The target is a bacterial deoxyribose-phosphate aldolase.

Target sequence: MPVPSVPTESAGLAPFIDHTILRPDAQPADVERLCDEARAHAFKAVCVNPIFIPLVAERLAGSPVAPCAVICFPFGADPTAIKADEAEWVVRHGAREVDMVIPIGLLKAGRTAEVRDDIAAVKRACGDALLKVIIETCLLTDDEKVLACRLSQEAGADFVKTSTGFAGGGATVEDVALMRRTVGDGMGVKASGGVRTTEDARRMIAAGASRIGASASVAIVGG

Starting binder sequence: DEEVRRLERSLRRLEARFRRLMEGFKRSRRGDASYRQQLSALQDEMALLASLIRRARELGSREVLQRAMKLMAEMKEEYAKAA

Here is the predicted structure of the unmutated complex.
């Protein structure tokens, strides 16, 4: 799969962007505005907590903008059966994309088969929906980042994603490049956390990102 | 066996989506927002197909794998024309 080239114009960044609101105090009206902005700017997806997926699916009906849910977010520390149930629920209610978090502590403990099986179970629950796996790069060594990406690939995930935005560190050019090198051209890479400007987004795409998670998306595309 | 049938269904749905995208490209102009959206959608389909190919290899599903790889070659060709 070819890695996308960096758009020459800021408006060309819109199809890379998952327009995101994940703060715990987001209200339905905030989510509605997010959807309206995503339609107006032709962003790629709207990324929200699960309870808002029915609202997002309704608000985006007829639009190519994809409803995306995070599941068992931000810790990834829920039992696999619960992750799979939540993935199934959001997909049944209209999510076309799902962002999960790996069980970070199990990765660090060397429980690699369990990490792979966790991801695989969530992917099965996603059906045709696109699965992005957050590895939480700021908590990992480079060897652990490589391992998490390979396990995600073996498990059938469609993307690896850098960060939840809740763990004290976000996307870096170095981490995006490492993840792209690890997974090759056949898998997506999403950069998220701290991407606020047009130049931030351009640097991540140049480093190998094929999706950007951002809340400052209108500013990024020149708004 | 049941997993193989799931892959076959997913492959058929994926191919159907690809054919619809190709029709959309015929109606779009390079530079339009709709063209950029379709190019992005094709990239997503290629990511989903790549995942399906990896799974088909793991399961040893030779027929599914052959069909998926042929489709991927076609998608790559169309992506190169469109990009």
């Amino acid at each position: 799969m070819p890695v996308p080239s960096v758009p020459t114009e800021s408006a060309g960044l819109a199809p890379f962007i998952d327009h995101t609101i994940l703060r715990p105090d987001a209200q339905p009206a905030d989510v509605e505005r997010l959807c309206d902005e995503a339609r107006a700017h032709a962003f790629k997806a709207v990324c929200v907590n699960p309870i808002f997926i029915p609202l997002v699916a309704e608000r985006l009906a007829g639009s190519p903008v994809a409803p995306c849910a995070v599941i068992c977010f931000p810790f990834g520390a829920d039992p696999t059966a619960i992750k799979a149930d939540e993935a199934e629920w959001v997909v049944r209610h209209g999510a076309r994309e799902v962002d999960m978090v790996i069980p970070i502590g199990l990765l660090k403990a060397g429980r690699t088969a369990e990490v792979r099986d966790d991801i695989a179970a969530v992917k099965r629950a996603c059906g045709d929906a696109l699965l992005k796996v957050i590895i939480e790069t700021c908590l990992l060594t480079d060897d652990e980042k490589v391992l998490a990406c390979r396990l995600s690939q073996e498990a059938g995930a469609d993307f690896v994603k850098t960060s939840t935005g809740f763990a004290g560190g976000g996307a870096t050019v170095e981490d995006v490049a490492l993840m792209r090198r690890t997974v090759g051209d056949g898998m997506g890479v999403k950069a998220s956390g701290g991407v606020r400007t047009t130049e931030d987004a351009r640097r991540m795409i140049a480093a190998g990102a094929s999706r950007i998670g951002a809340s400052a998306s209108v500013a990024i595309v020149g708004g | 066996d049941e997993e193989v049938r799931r892959l076959e269904r997913s492959l058929r749905r994926l191919e159907a989506r690809f054919r619809r995208l190709m029709e959309g490209f015929k109606r779009s102009r390079r530079g339009d927002a709709s063209y950029r959206q379709q190019l992005s959608a094709l990239q997503d389909e290629m990511a989903l197909l790549a995942s399906l190919i990896r799974r088909a290899r793991e399961l040893g599903s030779r027929e599914v794998l052959q069909r998926a790889m042929k489709l991927m070659a076609e998608m790559k060709e169309e992506y190169a024309k469109a990009a």

All structures and mutation effects described here come from computation, and none has been measured by experiment.

## Mutant 1: Q43R

The predicted consequence of Q43R is greatly weakened binding. Q43, on the binder's second helix, lightly touches target M1 and P4. With arginine there, the complex cannot be modelled reliably. A longer, charged side chain may fit poorly against the target's largely nonpolar N-terminus.

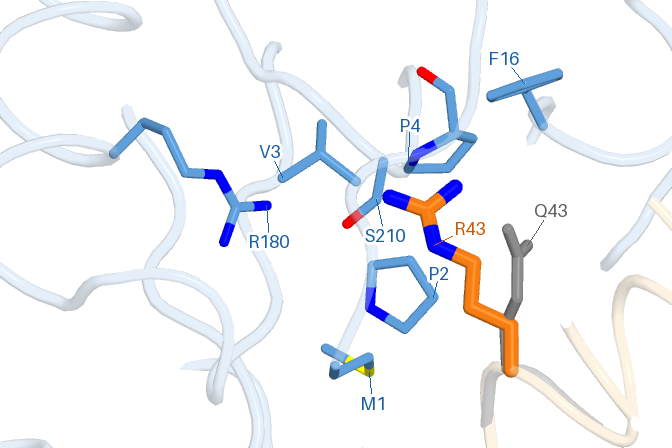
Q43R laid onto the earlier design's pose near target M1, P2 and P4, with the old side chain gray, the new one orange and target residues blue. The close-ups each come from a single predicted structure, whose polar contacts are dashed; the text goes by what most predictions agree on, which may be fewer bonds.

## Mutant 2: A41T

A41T, also in helix 2, is predicted to disfavor binding. The alanine just grazes target K44, and threonine makes no lasting contact. So small a change in contacts explains little, although a β-branched residue may suit the helix less well. The starting design remains the current lead.

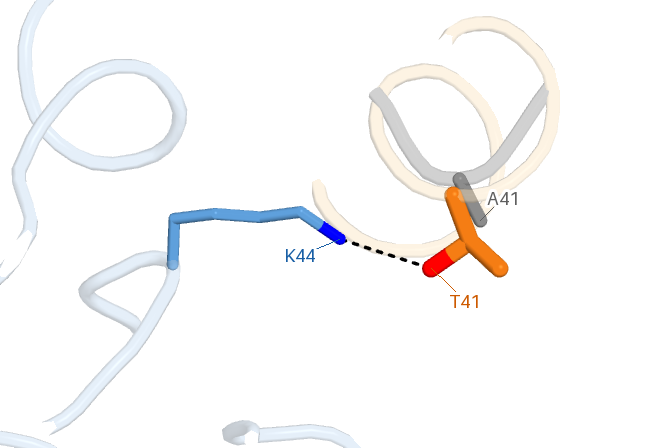
A41T beside target K44.

## Mutant 3: Q37F

With Q37F, the binder is predicted to hold the target more tightly. Q37, in helix 2, rests against the target loop residues A42 and P64. Phenylalanine keeps these contacts and adds target K44, probably because its ring covers the nonpolar patch and the lysine's hydrocarbon stem better than an amide can. This mutant becomes the current lead.

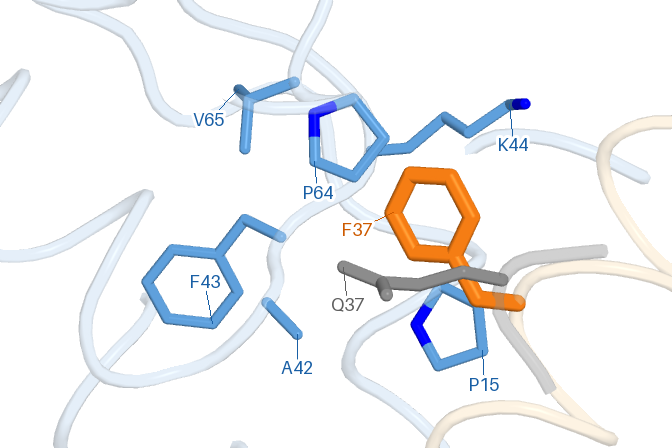
Q37F among target A42, K44 and P64.

## Mutant 4: R36E

The R36E mutant seems, in the model, to bind less strongly than the current lead. R36, in helix 2, lies against G12 in a target helix, whereas glutamate finds no stable partner. Binder S40 also loses its hydrogen bond to the backbone of target P15. Arginine's reach may help seat this end of the helix, and it is retained.

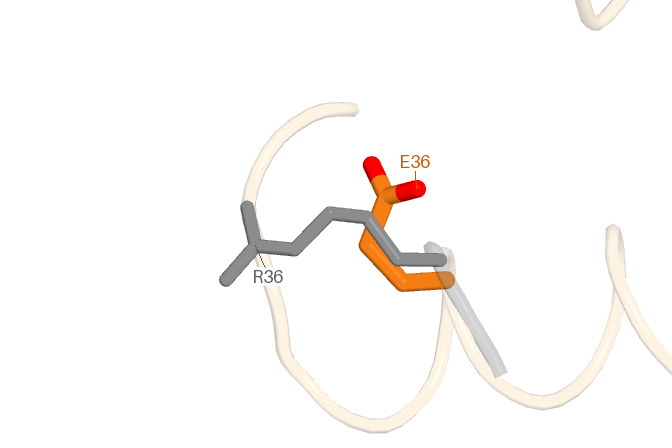
R36E with the old binder laid onto the new pose and no target residue close enough to be drawn.

## Mutant 5: Q43R

One would expect Q43R, now combined with F37, to bind far more weakly than the current lead. In this background, binder Q43 hydrogen-bonds to the backbone of target P2 and sits against target P4. Arginine again leaves the binder without a dependable placement, suggesting that glutamine's size and neutral amide suit this site better.

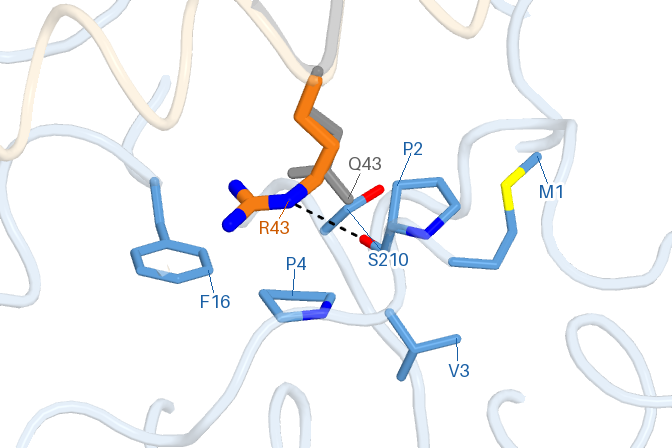
Q43R beside target M1, P2 and P4.

## Mutant 6: A83R

For A83R, the predicted outcome is a large loss of affinity. A83 is the binder's last residue, lies outside its helices and has no persistent contact with the target. Even so, the mutant yields no trustworthy complex. The contacts do not explain this result, and alanine stays.

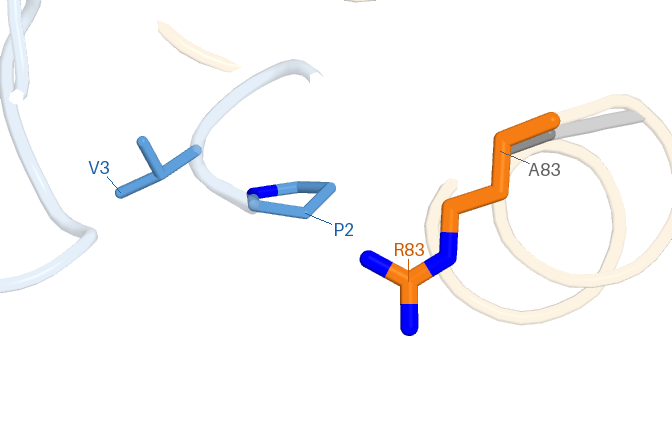
A83R laid onto the earlier design's pose, near target P2 and V3.

## Mutant 7: E3T and S51W

Together, E3T and S51W are predicted to weaken binding sharply. Binder E3, in helix 1, forms a salt bridge with target R124, while S51, in helix 2, hydrogen-bonds to target D158 and the backbone of target A157. No reliable binding arrangement emerges for the mutant. Threonine lacks the charge for the bridge, and tryptophan may be too bulky for the serine's site, but their effects cannot be separated. Neither is kept.

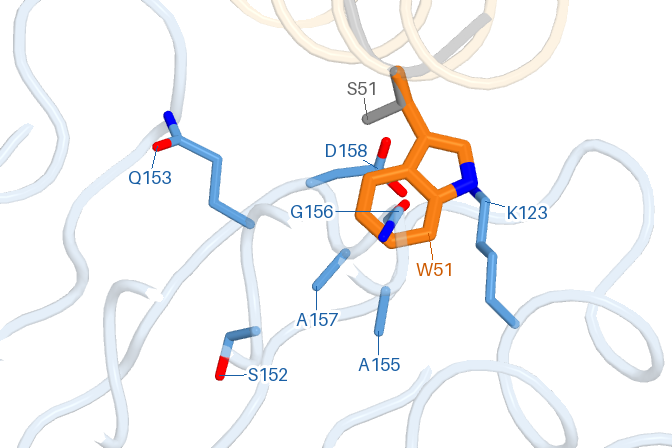
S51W laid onto the earlier design's pose, near target G156, A157 and D158.

## Mutant 8: F37N

F37N, in the binding region of helix 2, strongly disfavors binding in the prediction. The ring that covers target A42, K44 and P64 gives way to a short amide, and the binder's placement becomes uncertain. Asparagine is polar and shorter even than the original glutamine, so it probably cannot span this patch. F37 is retained.

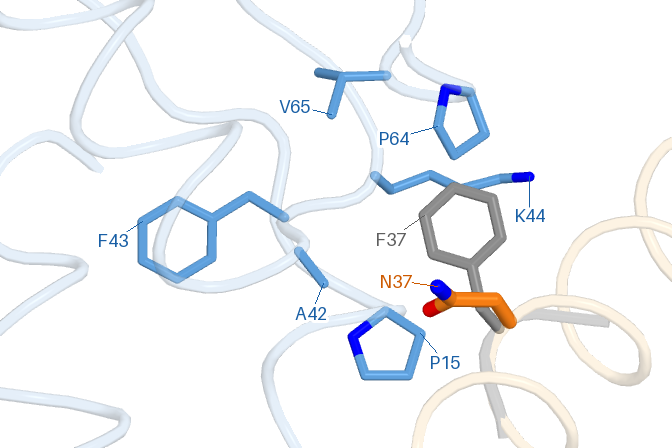
F37N laid onto the earlier design's pose, facing target A42, K44 and P64.

## Mutant 9: L48F

With L48F, the binder is predicted to hold the target much more loosely. L48, in helix 2, nestles against L130 on a target strand, and the phenylalanine mutant cannot be placed with confidence. Both side chains are hydrophobic, so the larger, rigid ring is the likely difficulty. Leucine stays.

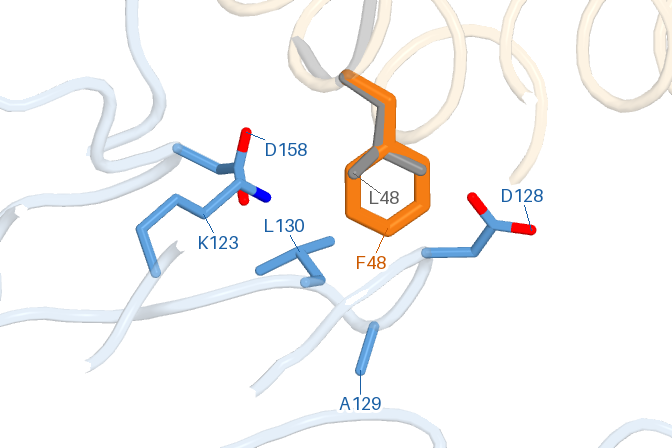
L48F laid onto the earlier design's pose, near target D128, L130 and D158.

## Mutant 10: A41W

The A41W mutant appears, computationally, to bind far less strongly than the current lead. Binder A41 only brushes target K44, and tryptophan there gives no convincing complex. Taken with A41T, this suggests that the position has little tolerance for anything larger than alanine.

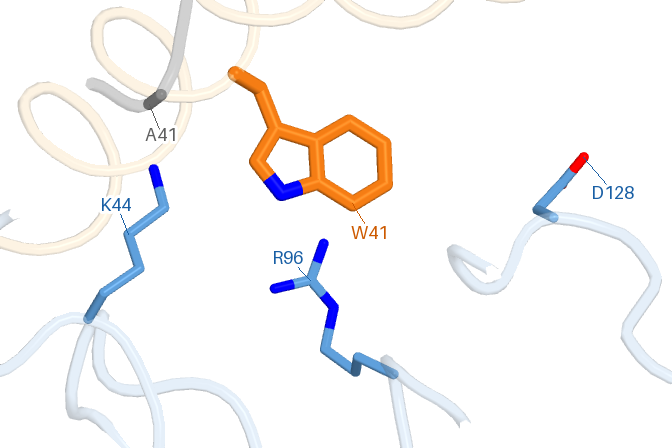
A41W near target K44, R96 and D128.

## Mutant 11: S10Y and A47I

One would expect the mutant carrying S10Y and A47I to bind more tightly than the current lead. In helix 1, Y10 trades the serine's hydrogen bond to target D128 for packing against that residue. In helix 2, A47 scarcely reaches target M1, D158 and F159, whereas I47 presses against them and target M187. Binder K76 gains contact with target M1, and binder S40 stops packing against target K44.

Better filling of the largely hydrophobic site at position 47 is a plausible cause, but neither mutation is tested alone. Both enter the current lead.

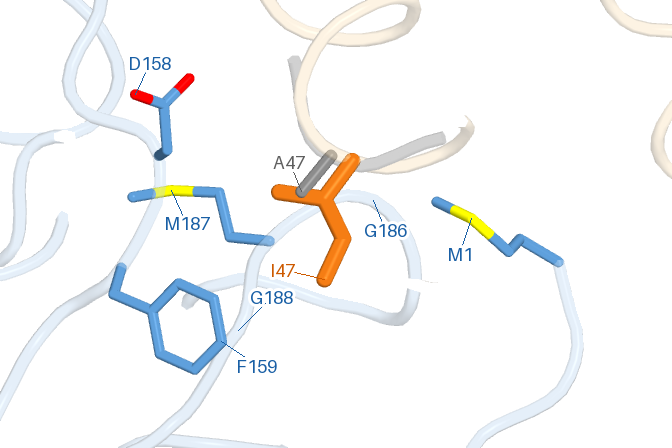
A47I among target M1, D158, F159 and M187.

## Mutant 12: M46F and S51A

For M46F with S51A, the predicted outcome is a large drop in affinity. In helix 2, F46 keeps the methionine's contact with target M1 and adds target P2. A51, however, cannot make the serine's hydrogen bonds to target A157 and D158, and only skims target G156 and D158. Binder R54 also loses its hydrogen bond to the backbone of target G186, and binder K76 leaves target M1. The missing hydroxyl may be responsible, although F46 could contribute. Both mutations are dropped.

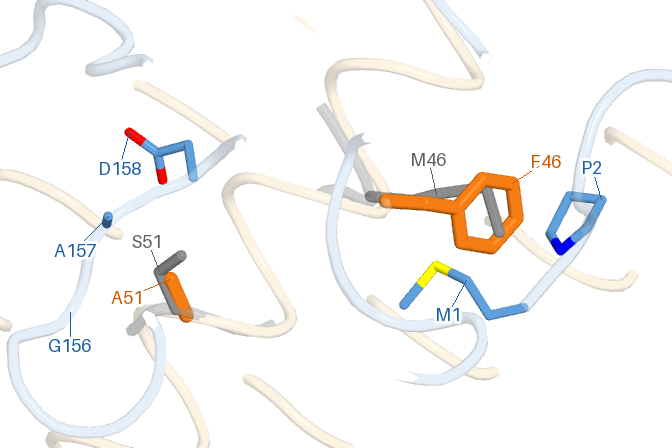
S51A and M46F with target M1, P2, G156, A157 and D158.

## Mutant 13: F37E

The computed consequence of F37E is much weaker binding. Glutamate keeps target P64 but gives up A42 and K44, forming no salt bridge with the lysine. Packing is also lost between binder Y10 and target D128, binder Q43 and target P4, and binder D44 and target L130. These scattered losses suggest that the ring at position 37 helps steady the whole interface, and it remains in the current lead.

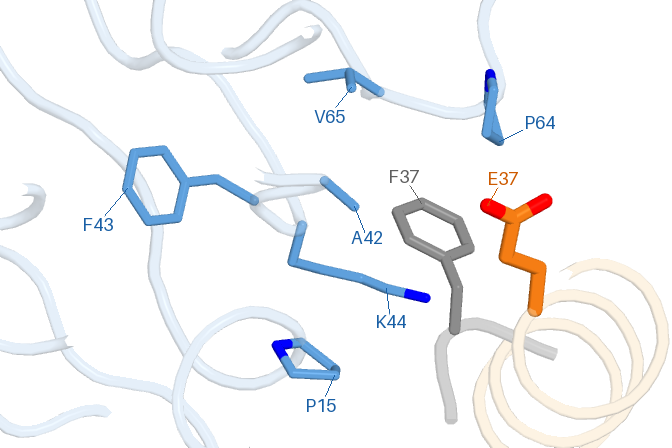
F37E near target A42, K44 and P64.

## Mutant 14: I47Y

I47Y, within the binding region of helix 2, is predicted to favor binding. Tyrosine keeps target M1, F159 and M187, releases D158, and extends to G186, G188 and S210, hydrogen-bonding to the last. Binder S40 now packs against target K44 instead of hydrogen-bonding to it, and binder R54 loses its bond to the backbone of target G186. The target's glycines probably leave room for a flat ring whose hydroxyl can reach the serine. This mutant becomes the current lead.

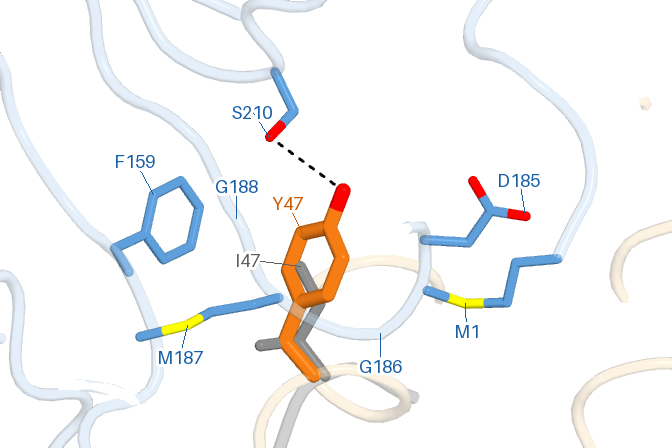
I47Y among target M1, F159, G186, M187, G188 and S210.

## Mutant 15: R6D and Y47W

With R6D and Y47W, the binder is expected to hold the target far more loosely. R6D, in helix 1, removes a positive charge near target R124, but the aspartate gains no steady partner. W47 preserves most of the tyrosine's packing and adds target D185, yet loses target S210 and its hydrogen bond. Binder R54 regains its bond to target G186, while binder R36 leaves target G12. Tyrosine's hydroxyl may matter more than extra ring area, but R6D confounds the comparison. Neither mutation is adopted.

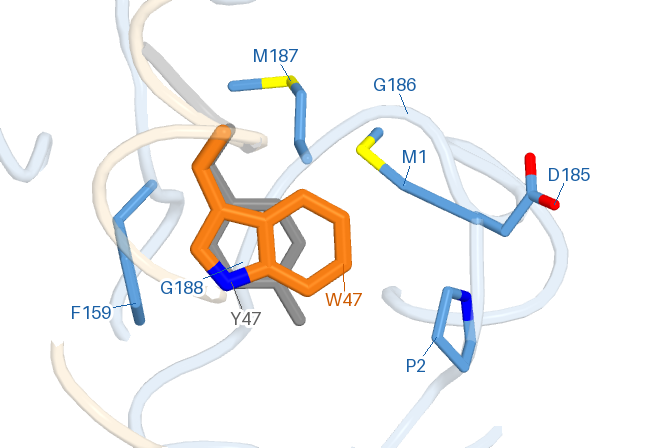
Y47W among target M1, F159, D185, M187 and G188.

## Mutant 16: E3A and R36Q

The mutant combining E3A and R36Q seems, by prediction, to bind less strongly than the current lead. Binder A3 cannot form the salt bridge to target R124, and binder Q36 exchanges the arginine's packing on target G12 for a faint contact with target P15. Either loss could account for the result, and the second echoes R36E. The current lead is unchanged.

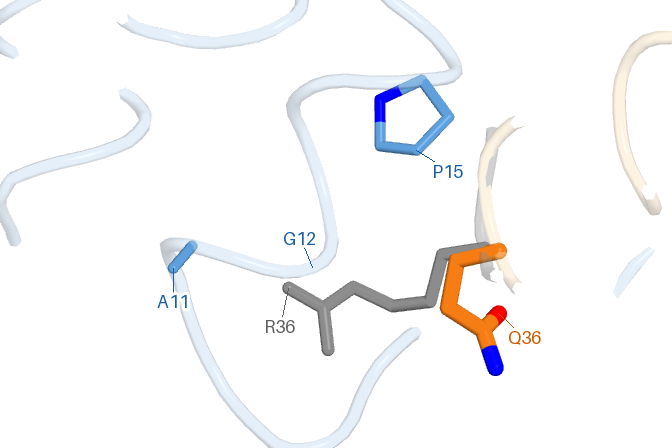
R36Q near target A11, G12 and P15.

## Final design and target preferences

The best design is mutant 14, which differs from the start by S10Y, Q37F and A47Y. Its interface is modelled with confidence, and it is predicted to bind far better than the starting design.

Final binder sequence: DEEVRRLERYLRRLEARFRRLMEGFKRSRRGDASYRFQLSALQDEMYLLASLIRRARELGSREVLQRAMKLMAEMKEEYAKAA

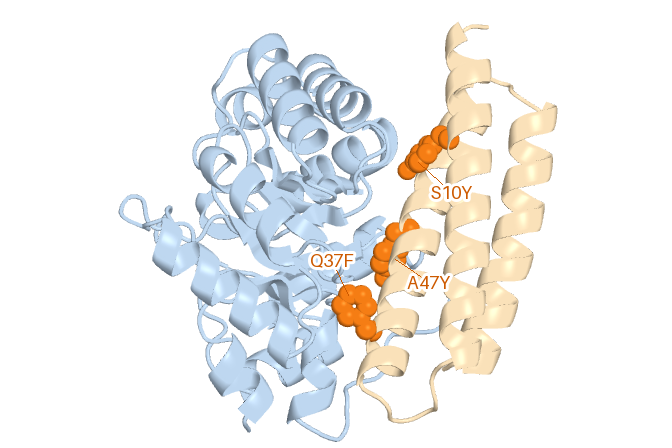
The whole final complex, with the target pale blue, the binder pale orange and the side chains that differ from the start as orange spheres.

The predictions favor a binder whose second helix carries most of the interface, with aromatic residues at two sites. Position 37 is best served by phenylalanine, covering target A42, K44 and P64. Position 47 favors tyrosine, which lies against target M1, F159 and G186 to G188 and hydrogen-bonds to target S210.

Around these sites, the predictions support keeping binder R36 against target G12, a small alanine at 41, glutamine at 43 beside the target's N-terminus, and leucine at 48 against target L130. Binder S51 supplies a small hydrogen-bonding group for target A157 and D158, and binder E3 a negative charge for target R124, although both are changed only in paired mutants. The same caution applies to binder Y10, which packs against target D128. The salt bridges from binder D44 to target K44 and R211, and from binder R13 to target D128, are present at both start and finish but are never tested.

The predictions argue against asparagine or glutamate at binder position 37, glutamate at 36, larger residues at 41, phenylalanine at 48, and arginine at 43 or 83. Added bulk appears to help only where the target offers room and a matching surface.